Variants of a minibinder against a PadR-like regulator

The target is the transcriptional regulator PadR-like family protein.

Target sequence: MSLKHALLGFLNYGSMSGYDLKQCFDQSIQHFWSANLSQIYPTLSQLEEEGLLTMEVAYQEDRPNRKVYHITEAGRAELRRWLREPMETPPQRQPFLVKVFFGGNIAKEDLLAQLRCQLSLHKEQVSAYQGPVRKVLQQYIEATGLAQEGLFWGLTLEAGIKQKKAWIEWLEEAIVKIESLDMPVTKD

Starting binder sequence: SKLTEDEFKEQLKEIIEEGEKAEDKQPYIDAALALMKRFNKEHPGDEEASELQARGGFRLLRLVR

Modelled complex:
Amino acid sequence: MSLKHALLGFLNYGSMSGYDLKQCFDQSIQHFWSANLSQIYPTLSQLEEEGLLTMEVAYQEDRPNRKVYHITEAGRAELRRWLREPMETPPQRQPFLVKVFFGGNIAKEDLLAQLRCQLSLHKEQVSAYQGPVRKVLQQYIEATGLAQEGLFWGLTLEAGIKQKKAWIEWLEEAIVKIESLDMPVTKD
Amino acid sequence: SKLTEDEFKEQLKEIIEEGEKAEDKQPYIDAALALMKRFNKEHPGDEEASELQARGGFRLLRLVR
């Protein structure tokens, strides 16, 4: 359900190709919603069939033609309806926590290697988000005057940063606790 | 003369495409921001120009990584 409304949300900023929409996902909301082209294109087709967007072919010199999608007024109304709709906390999937839950089934050093790998990955992501991404977002707001759009983008960025920092804190504590354990040697 | 919507779109596209190929992204980020600043200044309060700026923001973030 949310992929449909994410696509409507991006198209409400302006008409885009399926490739442009994929880029919007990768650069803005990938940290809490991922999508690939095999999911995006069927969803765009369904939205067009429902009358929530239209499609036209844009001709390009020296390049393949592109399908460009346009949100309709019905599409804007559906986006607004969904944005006002109450939602429950969705079920969570945390595959790494499953690894930790059953971690006593492997050698201590193998489990520590998994934890240290995750710690390094989260630290790299926080560094990227707090530095260059945040700076460019601020510069974009100053250059365009789009303060409201920048505020909402910033709220989701800060949520991602806080979530990754919480993971880092937990991982550091978990590593210390596991390093002190006397765990049995795992069979091959 | 003022930068048209078509000129803005084409110039921004070129900056982003060259930046994607480049080893050093910063000059292209700076050029895109300067282009957006100019376009905004030349089209104050224009709703269509604002929509193009929002789309441009998403494309600019591709370079930051």

All structures and effects on binding described here come from computation rather than measurement.

In the starting design, which is the first incumbent, binder F58 in helix 3 rests against target F10, Y13, S28 and W153. What does F58Y do?

Prediction: The change is computed to be unfavorable. The mutant cannot be placed reliably on the target, so its contacts are unknown. Tyrosine adds only a hydroxyl, which may be costly to bury among these mostly aromatic neighbors.

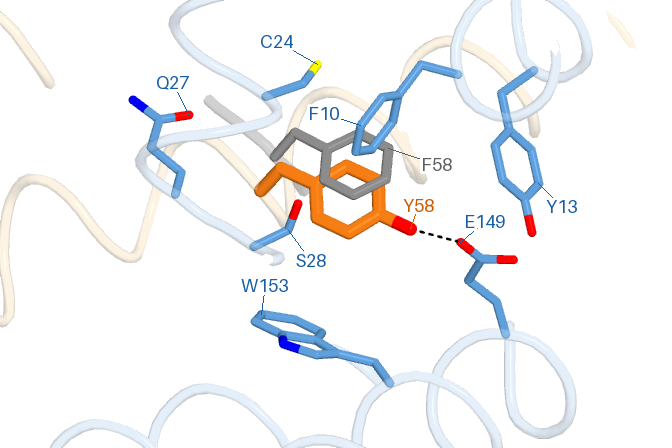
F58Y is shown with target F10, Y13, S28 and W153, the old side chain in gray, the new in orange and target residues in blue. Throughout, dashed lines are the polar contacts of just the one model drawn; the description keeps to bonds found in a majority of the models.

Also in helix 3, binder G56 has no steady target contact, while R62 touches and hydrogen-bonds to target Q23. How does G56Y/R62D fare?

Prediction: This pair is computed to be unfavorable, and its binding position is uncertain. Aspartate may be too short to reach Q23, or tyrosine too bulky for the glycine site, but the two effects cannot be separated.

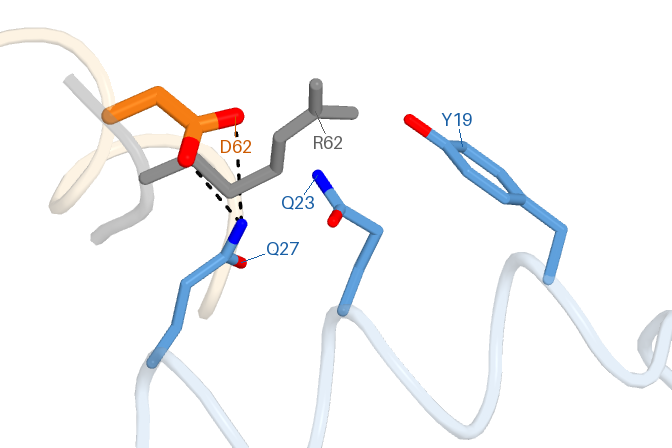
R62D is shown near target Y19, Q23 and Q27.

Binder L33 in helix 2 lies against target Q139 and Y140, and F58 meets the target's aromatic cluster. What follows from L33E/F58L?

Prediction: The computed effect is unfavorable, with no dependable model of the complex. Glutamate puts charge at a nonpolar contact, and leucine probably fills the cluster less well than a ring does. Either could be responsible.

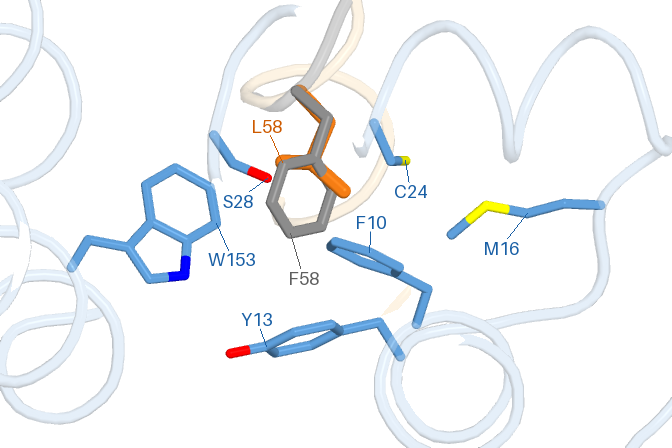
F58L is overlaid on the incumbent's pose among target F10, Y13, S28 and W153.

Binder E51 in helix 3 only grazes target Y13. How does E51Y compare with the incumbent?

Prediction: It is computed to be neutral and is not kept. The tyrosine lies against Y13, binder R55 gains contact with target M16, and binder R62 forms a backbone hydrogen bond to target Q27. These extra contacts bring no evident benefit.

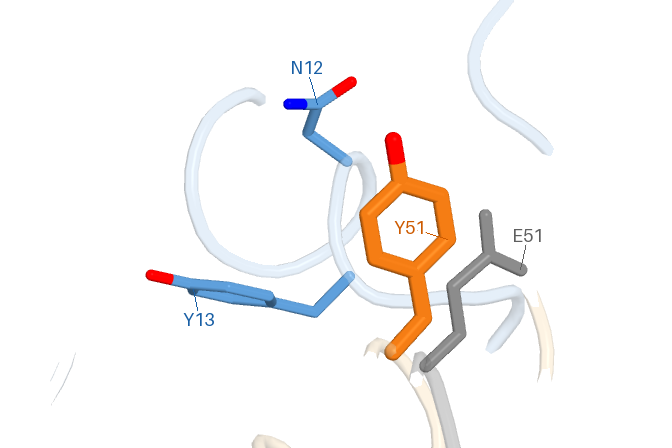
E51Y is shown beside target N12 and Y13.

Binder S50 in helix 3 brushes target L146, while F58 contacts target F10, Y13, S28 and W153. What is the effect of S50N/F58P?

Prediction: The mutant is computed to be unfavorable and has no well-defined placement. Proline removes the aromatic ring and tends to disrupt a helix, making it a plausible cause, although S50N is not tested alone.

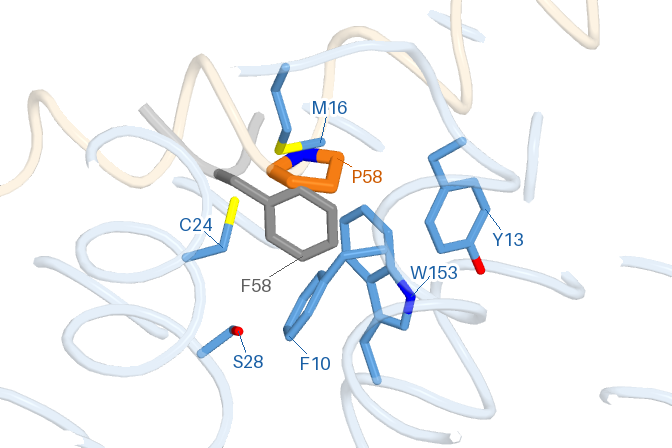
F58P is shown among target F10, Y13, S28 and W153.

Binder E17 in helix 1 makes no lasting target contact, whereas M36 in helix 2 sits against target Y140 and T144. What happens with E17F/M36Q?

Prediction: Together the changes are computed to be unfavorable, and the bound arrangement is unresolved. Glutamine is close to methionine in length, but its polar amide may suit the Y140 ring less well. E17F could also contribute.

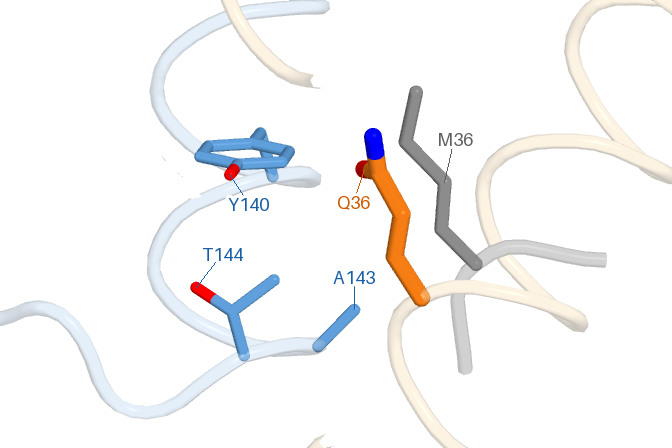
M36Q is shown with target Y140, A143 and T144.

The methyl group of binder A54 in helix 3 touches target Y13. What does A54I do?

Prediction: A54I is computed to be strongly favorable, and this mutant becomes the incumbent. Isoleucine keeps Y13 and also reaches target E149 and W153, while binder R55 gains contact with target M16. The larger hydrophobic side chain probably fills space that alanine leaves empty beside the two rings.

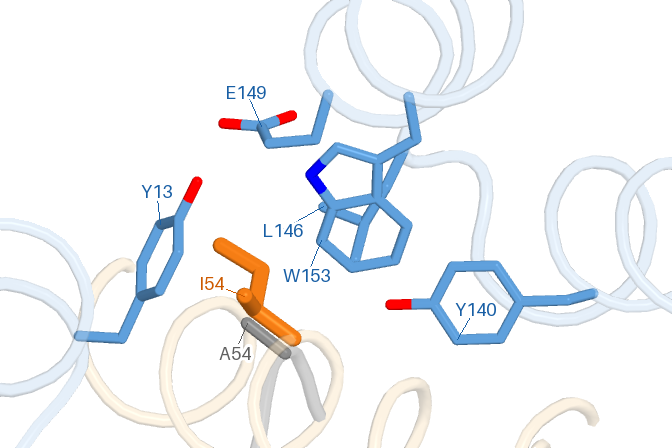
A54I is shown among target Y13, L146, E149 and W153.

Binder N40 in helix 2 touches target T144 and hydrogen-bonds to its backbone. Binder R55 in helix 3 contacts target Y13 and M16 and bonds to the S15 backbone. How does N40F/R55Y fare?

Prediction: The pair is computed to be strongly unfavorable, leaving no trustworthy picture of the interface. Phenylalanine cannot replace asparagine's hydrogen bond, and tyrosine lacks arginine's charge and flexibility. Either loss may matter.

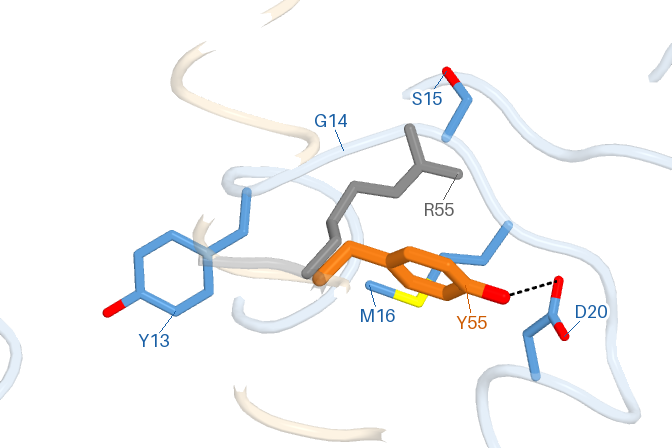
R55Y is shown near target Y13, S15, M16 and D20.

Binder M36 still rests on target Y140 and T144. What is expected of M36D?

Prediction: The computed effect is strongly unfavorable, and the mutant's position on the target is unclear. Short, charged aspartate probably gives up methionine's packing and is costly to strip of water. A need for nonpolar contact here would also fit the earlier mutant containing M36Q.

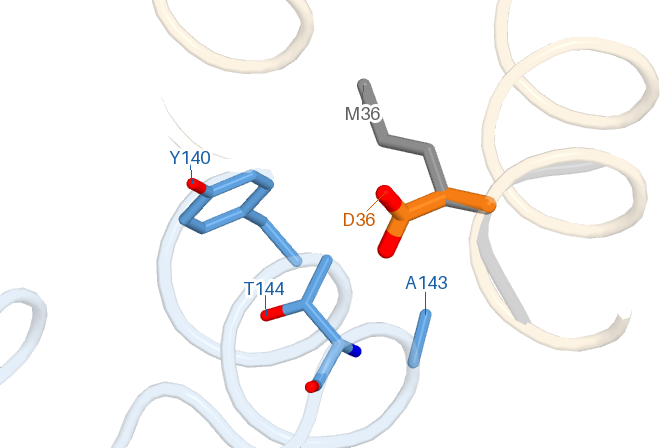
M36D is overlaid on the incumbent's pose beside target Y140, A143 and T144.

Binder E51 remains at the edge of target Y13, scarcely in contact. What does the charge reversal E51K do?

Prediction: It is computed to be favorable and joins A54I in the incumbent. Lysine lies against Y13, but so does tyrosine in the neutral E51Y mutant, so contact alone does not explain the gain. A positive charge may suit the ring, or the wider target surface, better than a negative one.

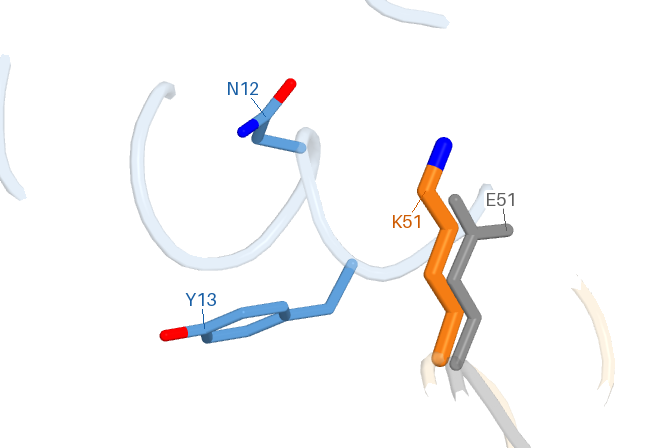
E51K is shown beside target N12 and Y13.

Binder S50 lightly touches target L146, and R65, in the terminal loop, has no consistent partner. How does S50W/R65L compare?

Prediction: This mutant is computed to be unfavorable. W50 contacts target Y13, L146 and E149 and hydrogen-bonds to E149, while L65 meets target Q27, Y129 and V133. The added contacts do not account for the outcome, a reminder that a larger interface need not be a better one.

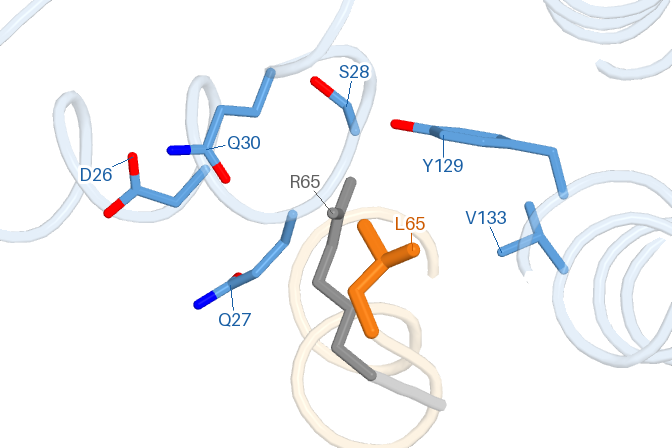
R65L is shown near target Q27, Y129 and V133.

Binder I29 in helix 2 grazes target V136. Binder R55 touches target M16, bonds to the S15 backbone and forms a salt bridge with D20. What comes of I29V/R55L?

Prediction: The combination is computed to be neutral, so the incumbent stays. V29 settles against V136, while L55 loses the polar bonds and only brushes target M16 and C24. Binder L61 gains target V136, L137 and W153, and binder L60 loses target Y140. Gains and losses may roughly cancel.

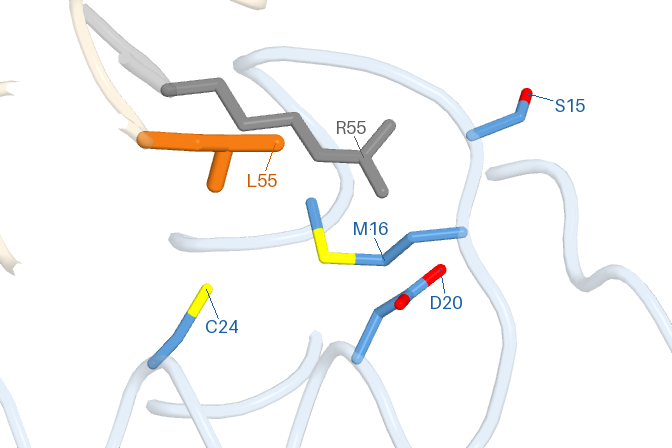
R55L is shown with target S15, M16, D20 and C24.

Binder R55 engages target S15, M16 and D20, while L61, further along helix 3, makes only glancing contact with target Q27 and V136. What does R55K/L61F do?

Prediction: The pair is computed to be favorable, and both changes enter the incumbent. F61 contacts target Q27, I29, V133, V136 and L137, and its backbone hydrogen-bonds with target S28. K55 keeps the S15 bond and lies along target Y13, G14 and M16, without the salt bridge. Binder R62 gains contact with target Q23, while binder K51 eases away from Y13. The ring filling a hydrophobic patch is a plausible reason, though neither change is tested alone.

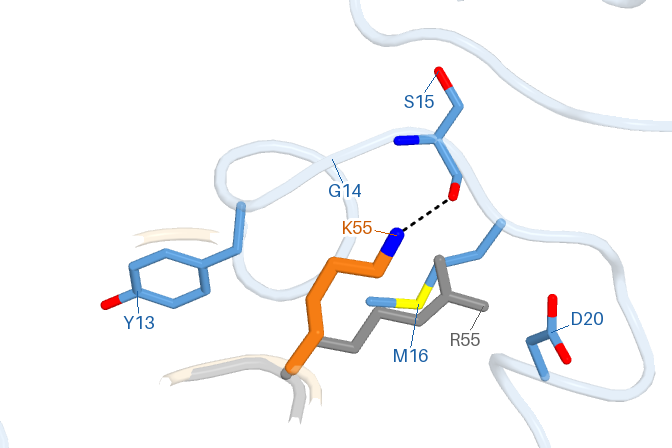
R55K is shown with target Y13, G14, S15, M16 and D20.

Binder K55 now bonds to the target S15 backbone, and F61 spans the patch between target I29 and L137. How does K55I/F61V fare?

Prediction: The result is computed to be strongly unfavorable. I55 touches target Y13 and M16 but loses the hydrogen bond, and V61 reaches only target Q27 and W153. Despite gains at binder K51 and R62, binder L33 and L60 lose target Y140, and binder I54 loses W153. Valine probably underfills the patch, and two beta-branched residues may also destabilize the helix.

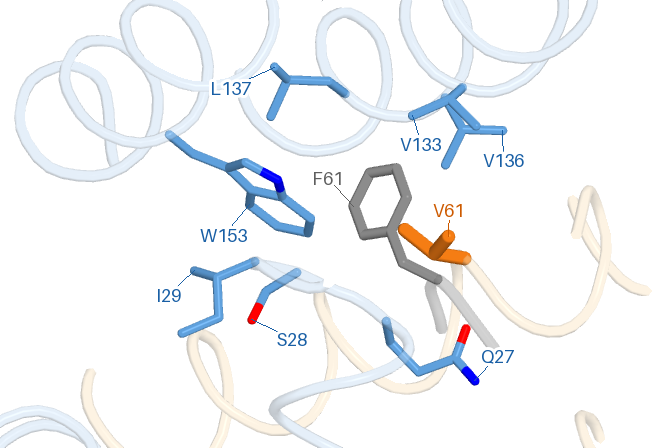
F61V is shown among target Q27, S28, I29, V133, V136, L137 and W153.

In the incumbent, binder I29 sits against target V136. What is the effect of I29F?

Prediction: This change is computed to be strongly unfavorable. Phenylalanine still touches V136 but finds no new partner, and binder L33, K55 and L60 lose target Y140, Y13 and V136, respectively. The ring may be too bulky here and nudge the binder out of position, whereas the smaller valine appears tolerated in I29V/R55L.

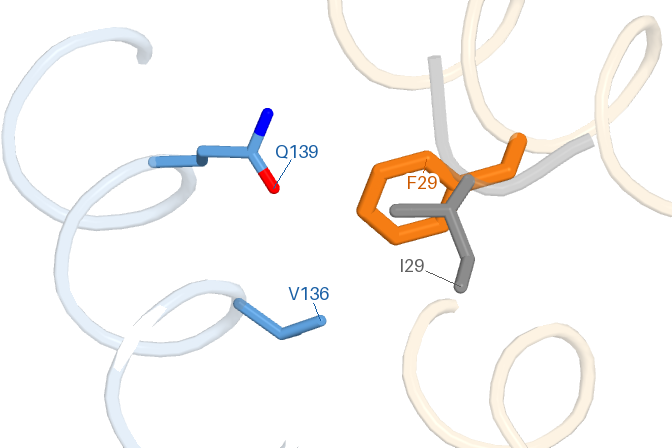
Binder I29F is shown beside target V136 and Q139.

Binder G57 in helix 3 lies just within reach of target Y140 and W153. What happens with G57S?

Prediction: G57S is computed to be strongly unfavorable. Serine contacts both rings, but binder K55 loses target Y13 and binder L60 loses Y140. Glycine probably lets the helix approach so closely that even a small polar side chain acts as a wedge.

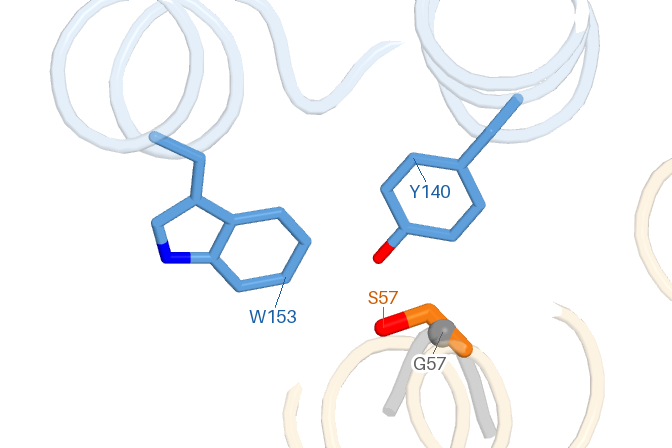
G57S is shown with target Y140 and W153.

Binder K51 now only skims target Y13. How does K51N compare?

Prediction: The computed effect is unfavorable, although asparagine rests against Y13 and binder R62 gains a backbone hydrogen bond to target Q27. The contacts do not explain this. Losing the positive charge may matter, as may asparagine's weaker tendency to form a helix.

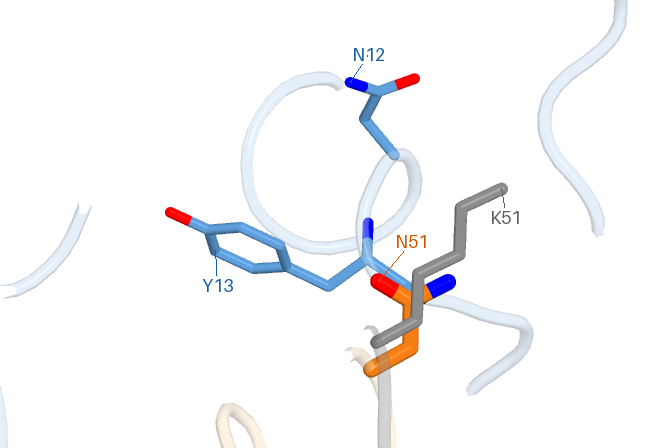
K51N is shown beside target N12 and Y13.

Binder K51 has its marginal contact with target Y13, while Q53 in helix 3 touches target T144 and hydrogen-bonds through its own backbone to target Y140. What does K51L/Q53M do?

Prediction: The mutant is computed to be neutral and is not carried forward. M53 keeps both interactions, which evidently need no side-chain amide, and L51 contacts target Y13 and G14. Binder K55 trades target Y13 and S15 for a salt bridge with D20, binder F58 gains target Q27, and binder L60 loses Y140. Leucine's packing and good fit to a helix may offset the lost charge, though Q53M could also compensate.

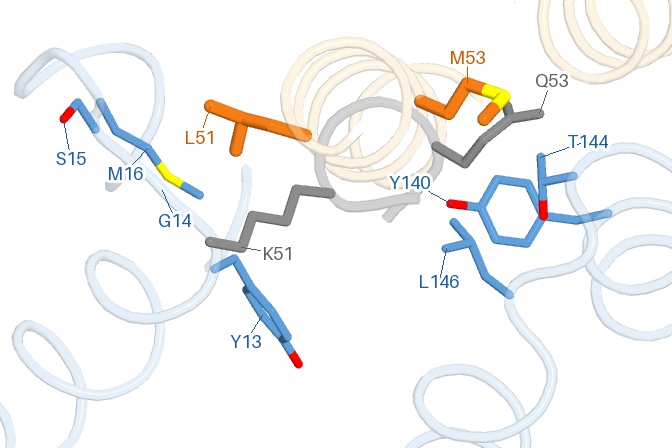
Q53M and K51L are shown with target Y13, G14, Y140 and T144.

The best design overall is the last incumbent, E51K/A54I/R55K/L61F, which is computed to be strongly favorable relative to the start.

Final binder sequence: SKLTEDEFKEQLKEIIEEGEKAEDKQPYIDAALALMKRFNKEHPGDEEASKLQIKGGFRLFRLVR

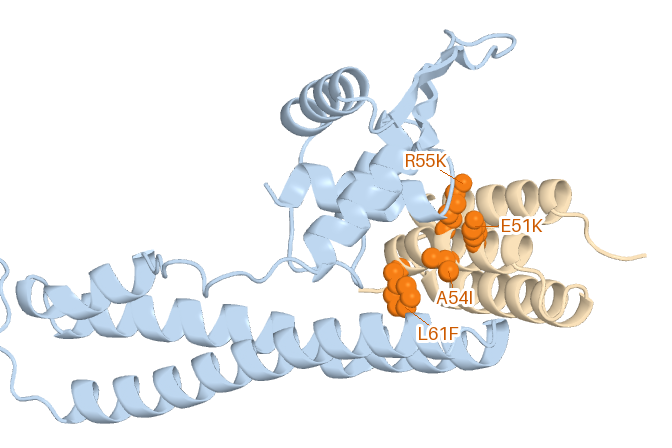
The final complex is shown with the target in pale blue, the binder in pale orange and side chains that differ from the start as orange spheres.

The predictions favor a binder whose helix 3 fits closely against the target's hydrophobic surface. That means isoleucine at 54 against target Y13, L146, E149 and W153, phenylalanine at 58 among target F10, Y13, C24 and W153, and glycine at 57 to leave room. Phenylalanine at 61, covering target I29, V133, V136 and L137, is favored together with lysine at 55, which bonds to the target S15 backbone. Binder L60, R62 and V64 extend this face, and lysine is a favored choice at peripheral position 51.

On binder helix 2, the predictions favor a modest aliphatic side chain at 29 and nonpolar methionine at 36, against target V136, Y140 and T144. Paired changes also suggest keeping leucine at 33 and hydrogen-bonding asparagine at 40. They argue against an aromatic ring at 29, an acidic residue at 36, even a small side chain at 57 and a hydroxyl on the ring at 58, and they give no reason to add contacts for their own sake.